The target is an IrrE N-terminal-like domain-containing protein from Clostridium.

Target sequence: MANYYKNNYYTLDKIPKHRIEYITKSVKIFLKDFNLKHWPLDCVELILKIQKDQSLPIQIKSMANLPHNFDAATIYSKESNSFLIIVNRNKIHYPFKISKHRRLNFTLAHELGHIYLKHHELPENCKTEKDLYIEELEADEFAGKILMPKNKIYTSNFTSIKEVATYFNVSESAVLKRLTNIKCSNLTYSRLKNYENIKIHF

Starting binder sequence: SMSFKLRRALVKFLSYMWGVEQIMKKLGEKFDMENYPFEELFEKFLESLPPEEREEYKKEFDEAYSEYKKLLKEEEEKQ

Predicted complex (target, then binder):
């Protein structure tokens, strides 16, 4: 059972190769656009700064009274050529009462992925459910790349998945998925079964 | 987790609310979608749909939303 669920971390083979190259290029542009050189990233602070500075046409709003299983969405306005990121306020208040939270950080990075990967350019009525599913995988990969850069993982002497998660301010599940995708092999995934004691060697 | 169809309906509705907010701002009128009664407006949105779709979305929405309302009630009772 555990191995079955961990196999669902292989997302790169579901994304066409030319789209993976596009994601990589888009990540480089994103990191350069905001001169992002130091980790962990704080996507809340980043989006608030983008909104305040108007460096991109992006607004963020929290909404009360949304269903509890609705985390966030990105809405595009063709008329104004601008974006609104909506976050469920219930998901914000819980993380922010104590500390910055790993789930919200990833959620916002994911929504930025929809924007930078230009998922808004093709109207939704021109997309199948499969197309939308792939776009969600693309946004997840974008988020993983900006939050957990491959070179930063490789050059740091992490000794466990928990240590990586703490350093990048993301969940252990997000780390496991990231490490699986950057190694691109089943042997790598087998090593991660004992993730609390794994030293990452490349 | 939330069905694909319900999520699309919610996103379409939120997009509509944002459009209304932008129009009201141009007219100099107050409208704050962040604090507006979402349930009331969403029910009116459902009335714009074919009856068979309306009932399906309403049922799924009530199921998804009921857990949130329960948690909110529990927090109010702790005060």
């Amino acid at each position: 059972m555990a191995n079955y669920y961990k196999n669902n971390y292989y997302t790169l083979d579901k994304i066409p190769k030319h789209r993976i190259e596009y994601i990589t290029k888009s990540v480089k542009i994103f990191l350069k656009d905001f001169n992002l050189k130091h980790w962990p990233l704080d996507c809340v602070e980043l989006i608030l700064k983008i909104q305040k500075d108007q460096s991109l046409p992006i607004q963020i709003k929290s909404m009360a009274n949304l269903p509890h299983n609705f985390d966030a969405a990105t809405i595009y306005s063709k008329e104004s050529n601008s974006f609104l990121i909506i976050v469920n306020r219930n998901k914000i208040h819980y993380p922010f009462k104590i500390s910055k939270h790993r789930r919200l950080n990833f959620t916002l990075a994911h929504e930025l992925g929809h924007i930078y990967l230009k998922h808004h350019e093709l109207p939704e009525n021109c997309k199948t459910e499969k197309d939308l599913y792939i776009e969600e995988l693309e946004a997840d990969e974008f988020a993983g790349k900006i939050l957990m850069p491959k070179n930063k993982i490789y050059t740091s002497n992490f000794t466990s998945i928990k240590e990586v998660a703490t350093y990048f301010n993301v969940s252990e599940s997000a780390v496991l998925k990231r490490l699986t995708n950057i190694k691109c092999s089943n042997l790598t995934y087998s090593r991660l079964k004992n993730y609390e004691n794994i030293k990452i060697h490349f | 987790s939330m069905s694909f169809k319900l999520r699309r309906a919610l996103v379409k509705f939120l997009s509509y609310m944002w459009g209304v907010e932008q129009i009201m701002k141009k007219l100099g009128e107050k409208f704050d979608m962040e604090n507006y009664p979402f349930e009331e407006l969403f029910e009116k949105f459902l009335e714009s749909l074919p009856p068979e779709e309306r009932e399906e979305y309403k049922k799924e929405f009530d199921e998804a939303y009921s857990e949130y309302k329960k948690l909110l009630k529990e927090e109010e009772e702790k005060q």

All structures and effects on binding described here are computed predictions, not laboratory measurements.

## Trial 1: Trp18

What valine in place of the binder's Trp18 does to predicted binding is weaken it. From the first helix, tryptophan covers target Ile75, Ser77, Phe83 and Leu84, whereas valine reaches only Ile75 and is probably too short for this largely nonpolar patch. The starting design remains the parent, the best design so far.

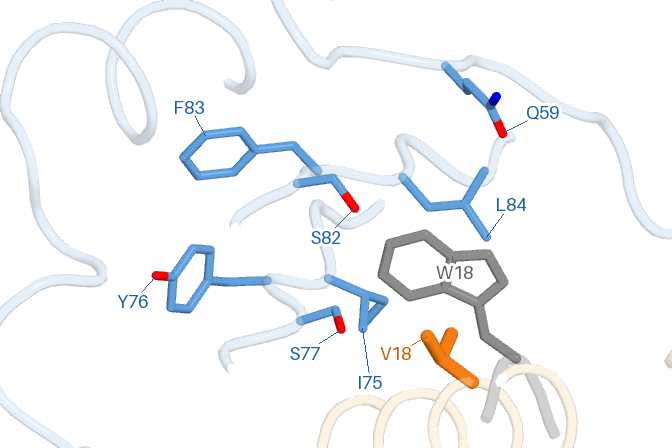
Valine (orange) in place of binder Trp18 (gray), with target residues including Ile75, Ser77, Phe83 and Leu84 (blue). These views use one predicted model apiece and draw its polar contacts as dashes; a bond that most other predictions lack is treated as absent in the text.

## Trial 2: Gln22 and Phe38

Leucine in place of Gln22, with proline in place of Phe38, is likely a large improvement. Either residue at position 22 only grazes target Ser77 and Ser80, while proline, in the second helix, gives up phenylalanine's contact with target Leu66. Elsewhere, binder Glu34 gains a hydrogen bond to target Ser62, and binder Leu72 meets target Pro67, though some other contacts lapse. The benefit may be indirect, and neither mutation can be credited alone. Both enter the parent.

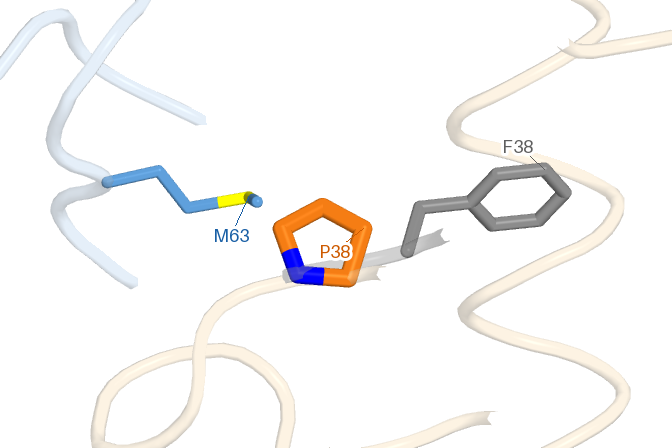
Proline in place of Phe38 near target Met63, with the old binder laid onto the new pose.

## Trial 3: Met2

Leucine in place of Met2 seems inconsequential for predicted binding. Both side chains lie against target Pro67, Asn69 and Phe70, suggesting that either hydrophobic residue suits this loop position. The parent keeps methionine.

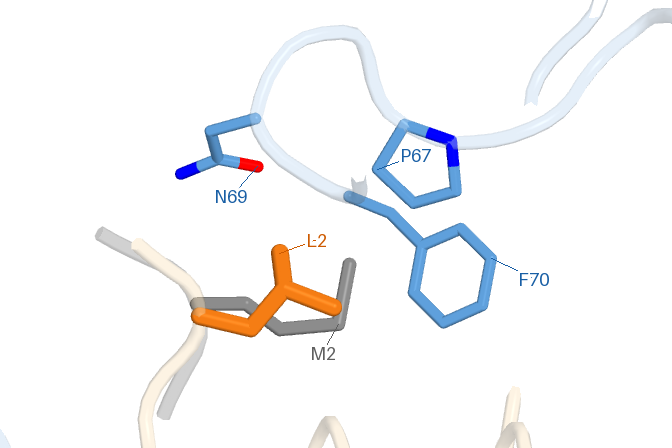
Leucine in place of Met2, beside target Pro67, Asn69 and Phe70.

## Trial 4: Val11

Leucine in place of Val11 is predicted to preserve the parent's affinity. Valine, in the first helix, skims target Ala73 and Ile75. The longer leucine settles against Ala73 without evident benefit and is not retained.

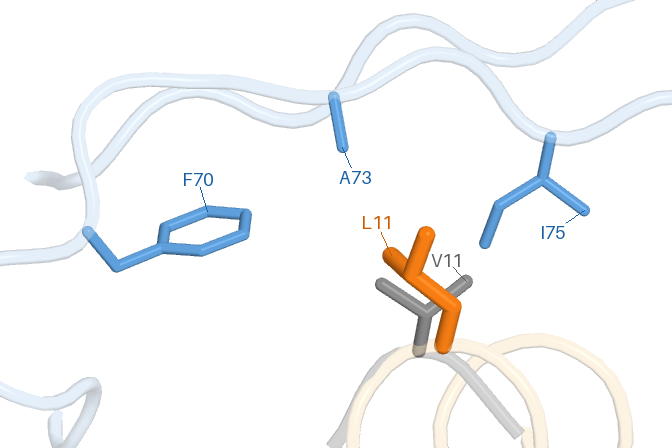
Leucine in place of Val11, near target Phe70, Ala73 and Ile75.

## Trial 5: Met2 and Trp18

Leucine in place of Met2 and methionine in place of Trp18 together leave modelled binding about as it is. Both preserve their positions' contacts. Unlike valine, the long, flexible methionine spans target Ile75, Ser77, Phe83 and Leu84, so an aromatic ring appears dispensable. The parent stands.

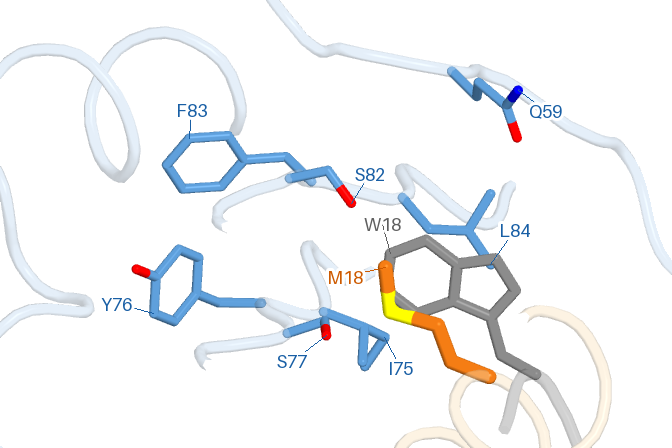
Methionine in place of Trp18, with target Ile75, Ser77, Phe83 and Leu84.

## Trial 6: Phe4 and Gln79

Glutamate in place of Phe4, with leucine in place of Gln79, is likely a wash. Position 4, in the first helix, loses its contact with target Leu132, perhaps offset by a new salt bridge from binder Arg8 to target Glu129. The binder's last residue has no lasting target contact either way. Neither mutation is kept.

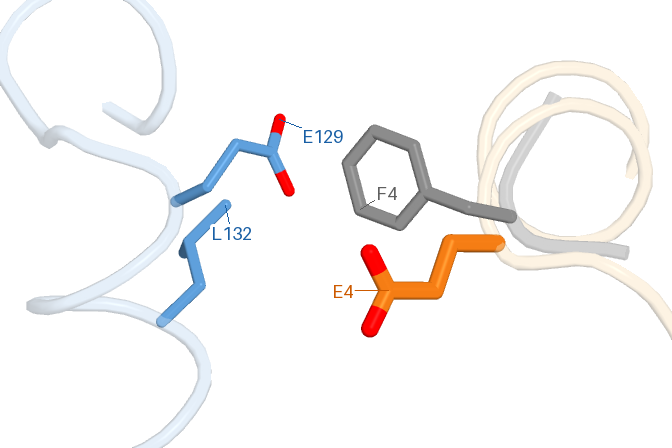
Glutamate in place of Phe4, near target Glu129 and Leu132.

## Trial 7: Tyr68

It seems that asparagine in place of Tyr68 is unfavorable to predicted binding. This third-helix position trades glancing contacts with target Asn65 and Pro67 for equally faint ones with target His68 and Asn90. The binder shifts, and its Leu72 leaves target Pro67. Tyrosine, which stays, may help to seat the helix.

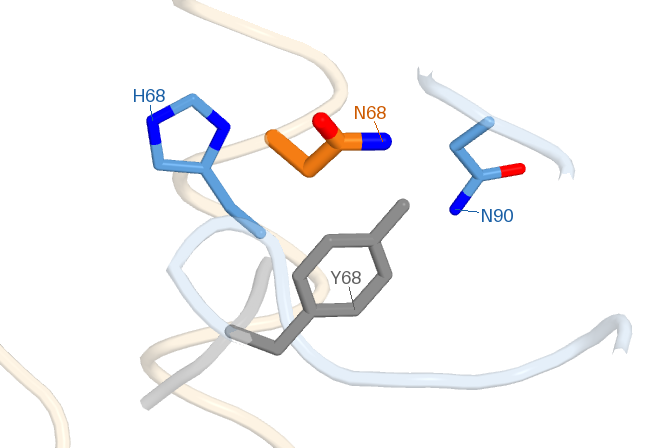
Asparagine in place of Tyr68 near target His68 and Asn90, with the old binder laid onto the new pose.

## Trial 8: Leu10

Valine in place of Leu10 is predicted to reduce affinity relative to the parent. Both residues meet target Pro67 and Phe70 from the first helix, but binder Leu14 loses target Met63, and binder Glu34 loses a hydrogen bond to target Ser62. The smaller side chain may fit less snugly, unsettling other contacts. Leucine stays.

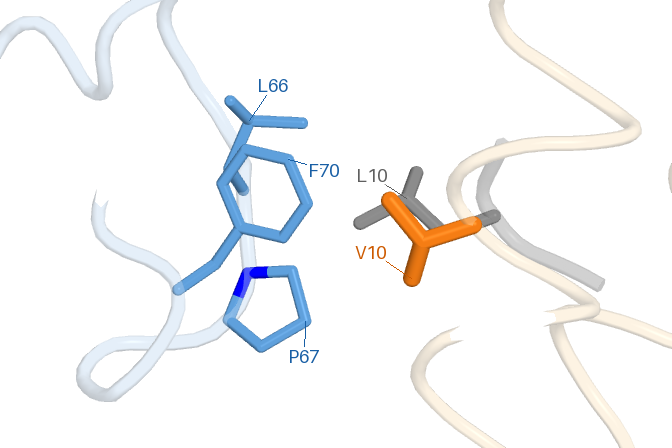
Valine in place of Leu10, beside target Leu66, Pro67 and Phe70.

## Trial 9: Leu14

Valine in place of Leu14 leaves computed binding much as it is. It keeps leucine's contacts with target Met63 and Ile86 and adds target Ile75. One helical turn from position 10, the same shortening is thus tolerated, though not adopted.

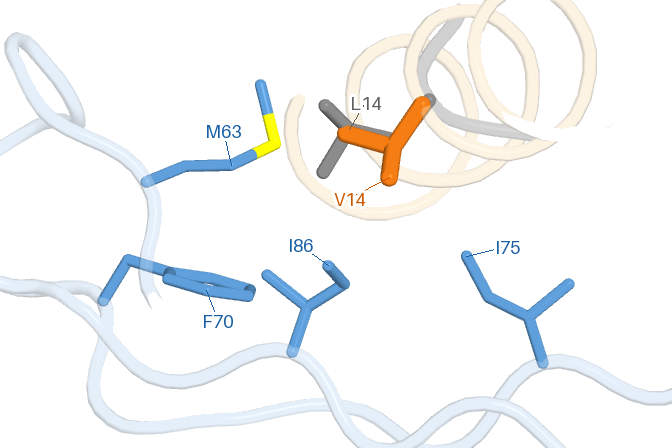
Valine in place of Leu14, among target Met63, Phe70, Ile75 and Ile86.

## Trial 10: Arg7 and Glu21

Tyrosine in place of Arg7, with aspartate in place of Glu21, is likely neutral. Both sit in the first helix. Tyrosine keeps the hydrogen bond to the backbone of target Ala72 and adds contacts with target Phe70 and Ala73, while the shorter aspartate loses the salt bridge to target Lys61. Gain and loss may cancel, and the parent is unchanged.

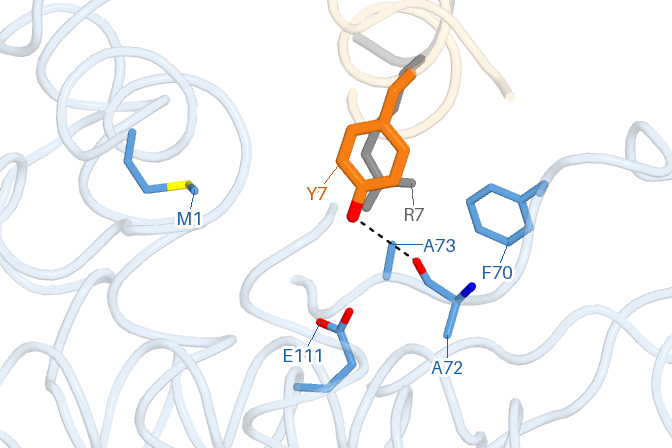
Tyrosine in place of Arg7, near target Phe70, Ala72, Ala73 and Glu111.

## Trial 11: Trp18 and Lys26

Phenylalanine in place of Trp18 and asparagine in place of Lys26 seem jointly inconsequential for predicted binding. The smaller ring still covers target Ile75, Ser77, Phe83 and Leu84. Farther along the helix, asparagine forfeits a salt bridge to target Glu79 at no apparent net cost. Neither is carried forward.

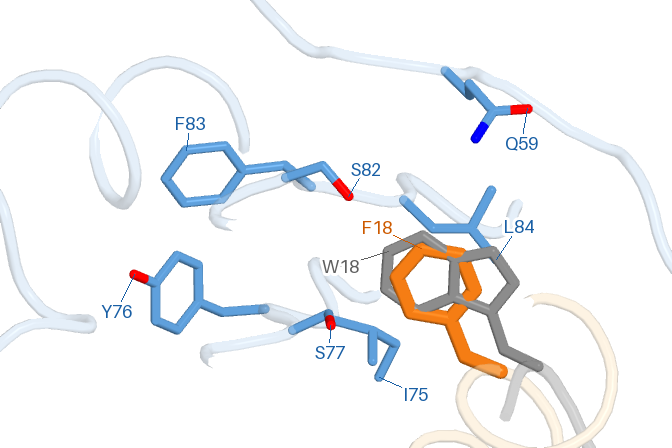
Phenylalanine in place of Trp18, with target Ile75, Ser77, Phe83 and Leu84.

## Trial 12: Phe31

Valine in place of Phe31 is predicted to enhance affinity over the parent. Neither loop residue makes sustained contact with the target. However, binder Asp32 gains a salt bridge to target Lys61 and binder Ser15 meets target Ile75, while binder Leu14 loses target Met63. Valine may let the loop present its neighboring carboxylate better, and it joins the parent.

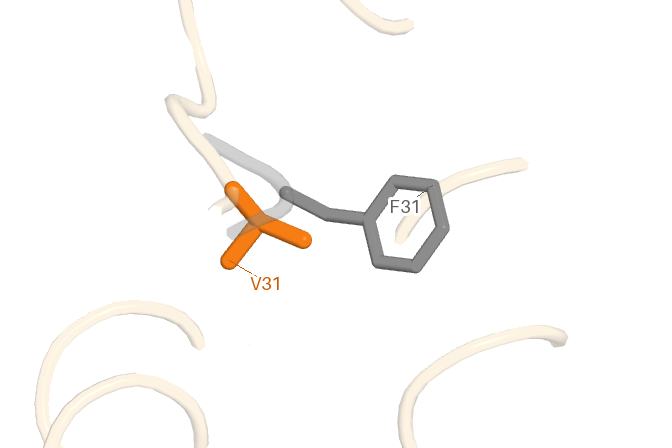
Valine in place of Phe31, with no target residue close enough to draw.

## Trial 13: Trp18

What valine in place of Trp18 does to the new parent's predicted binding is weaken it greatly. Of target Ile75, Ser77, Phe83 and Leu84, it touches only Leu84, and binder Asp32 and Met33 both release target Lys61. Insufficient reach is again the probable cause, and tryptophan stays.

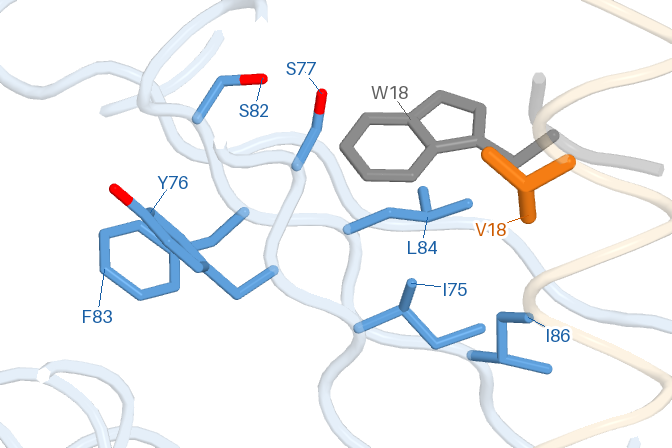
Valine in place of Trp18, near target Ile75, Ser77, Phe83, Leu84 and Ile86.

## Trial 14: Ser15 and Glu34

Alanine in place of Ser15, with tryptophan in place of Glu34, is likely a setback. Alanine preserves the first helix's contact with target Ile75. In the loop, tryptophan adds contacts with target Met63, Leu84 and Ile86 but sacrifices the hydrogen bonds to target Ser62. Binder Glu21 and Asp32 also lose their salt bridges to target Lys61. The added nonpolar contact apparently cannot repay these polar losses, and the pair is dropped.

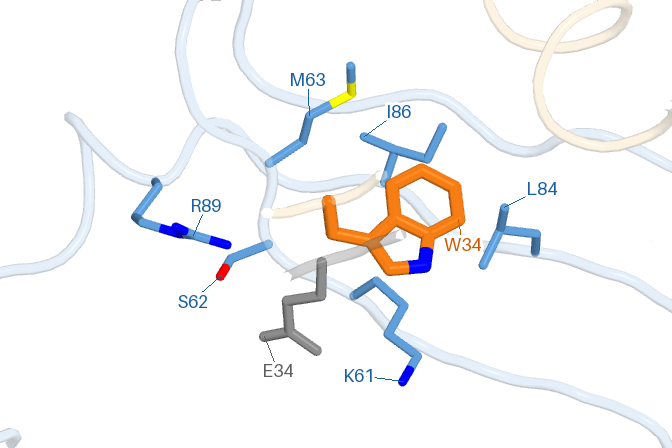
Tryptophan in place of Glu34, among target Lys61, Ser62, Met63, Leu84, Ile86 and Arg89.

## Trial 15: Ser15 and Met33

Isoleucine in place of Ser15 and valine in place of Met33 together seem unfavorable to modelled binding. Isoleucine, like serine, touches target Ile75. Valine keeps target Met63 but falls short of target Lys61, which also loses its salt bridge with binder Asp32. The loop may need methionine's length, although isoleucine could share the blame. Neither is kept.

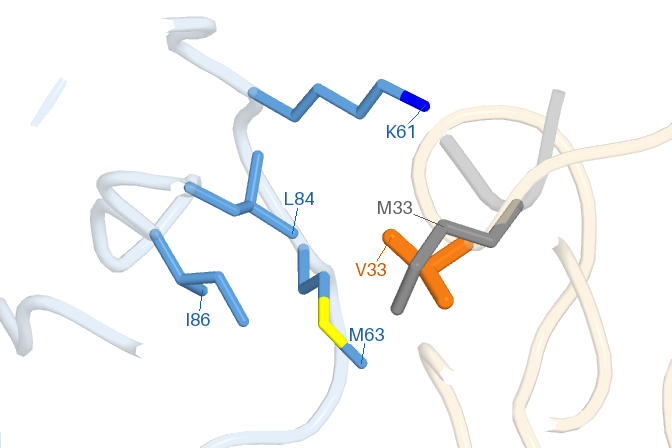
Valine in place of Met33, near target Lys61, Met63, Leu84 and Ile86.

## Trial 16: Lys25

Arginine in place of Lys25 is expected to preserve affinity. The first-helix lysine lies near the like charge of target Lys61, whereas arginine forms no persistent target contact. Any repulsion relieved appears minor, and the parent keeps lysine.

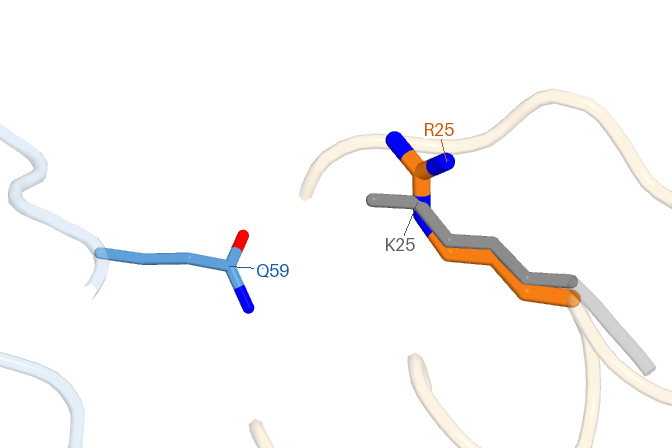
Arginine in place of Lys25, near target Gln59.

## Trial 17: Leu10

Tryptophan in place of Leu10 sharply weakens predicted binding. It touches target Leu66, Pro67 and Phe70 as leucine does. Although contacts form elsewhere, binder Ser15 loses target Ile75 and binder Leu72 loses target Pro67. With valine also unfavorable, the site seems to prefer leucine's size and shape, and the parent stands.

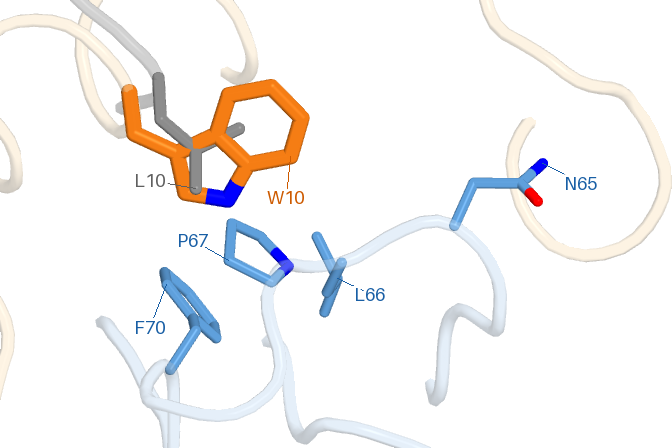
Tryptophan in place of Leu10, beside target Asn65, Leu66, Pro67 and Phe70.

## Trial 18: Trp18 and Asp32

Leucine in place of Trp18, with tyrosine in place of Asp32, is likely a major setback. Leucine retains only target Leu84 from tryptophan's patch, and uncharged tyrosine cannot maintain the salt bridge to target Lys61. The lost coverage recalls valine at position 18, but the two effects cannot be separated. Both mutations are discarded.

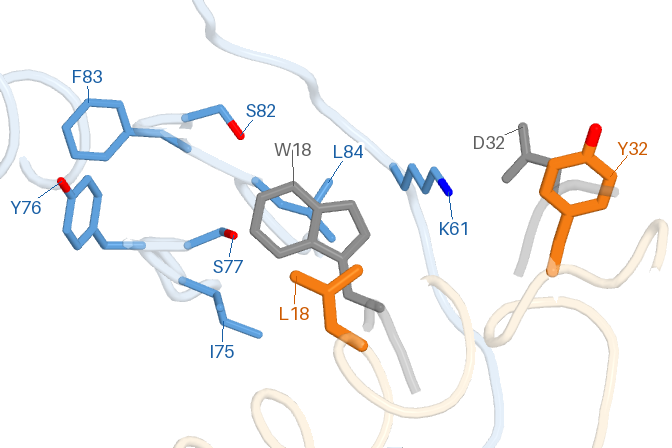
Leucine in place of Trp18 and tyrosine in place of Asp32, with target Lys61, Ile75, Ser77, Phe83 and Leu84.

## The resulting design

The best design carries leucine in place of Gln22, valine in place of Phe31 and proline in place of Phe38. It is predicted to bind far better than the starting design, with a confidently modelled interface.

Final sequence: SMSFKLRRALVKFLSYMWGVELIMKKLGEKVDMENYPPEELFEKFLESLPPEEREEYKKEFDEAYSEYKKLLKEEEEKQ

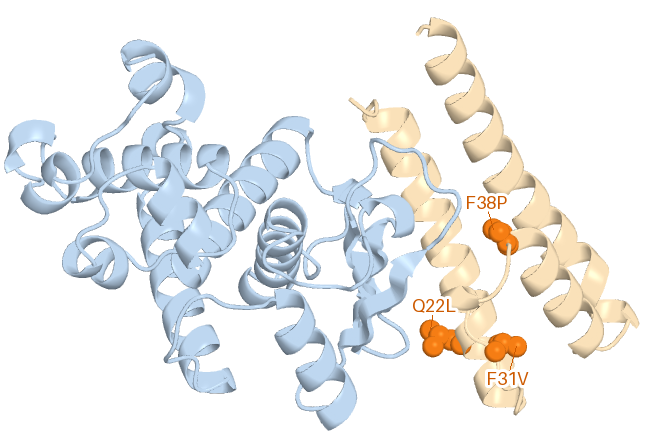
The final complex, with the target pale blue, the binder pale orange and the side chains that differ from the start as orange spheres.

## What the target favors

The predictions favor two nonpolar anchors on the binder's first helix. Position 10 suits leucine, against target Leu66, Pro67 and Phe70. Position 18 needs to span target Ile75, Ser77, Phe83 and Leu84, as tryptophan, phenylalanine and methionine do. Binder positions 2, 11 and 14 tolerate modest hydrophobic exchanges.

In the binder's loop, the predictions favor Asp32 pairing with target Lys61, Met33 lying against target Lys61 and Met63, and Glu34 hydrogen bonding to target Ser62, though these were changed only in paired mutations. The gains come from positions with little or no final target contact, probably through how they arrange the interface.

The changes to avoid, by these predictions, are valine or tryptophan at binder position 10, short branched side chains at 18, asparagine at 68, and trading the loop's polar bonds for hydrophobic bulk.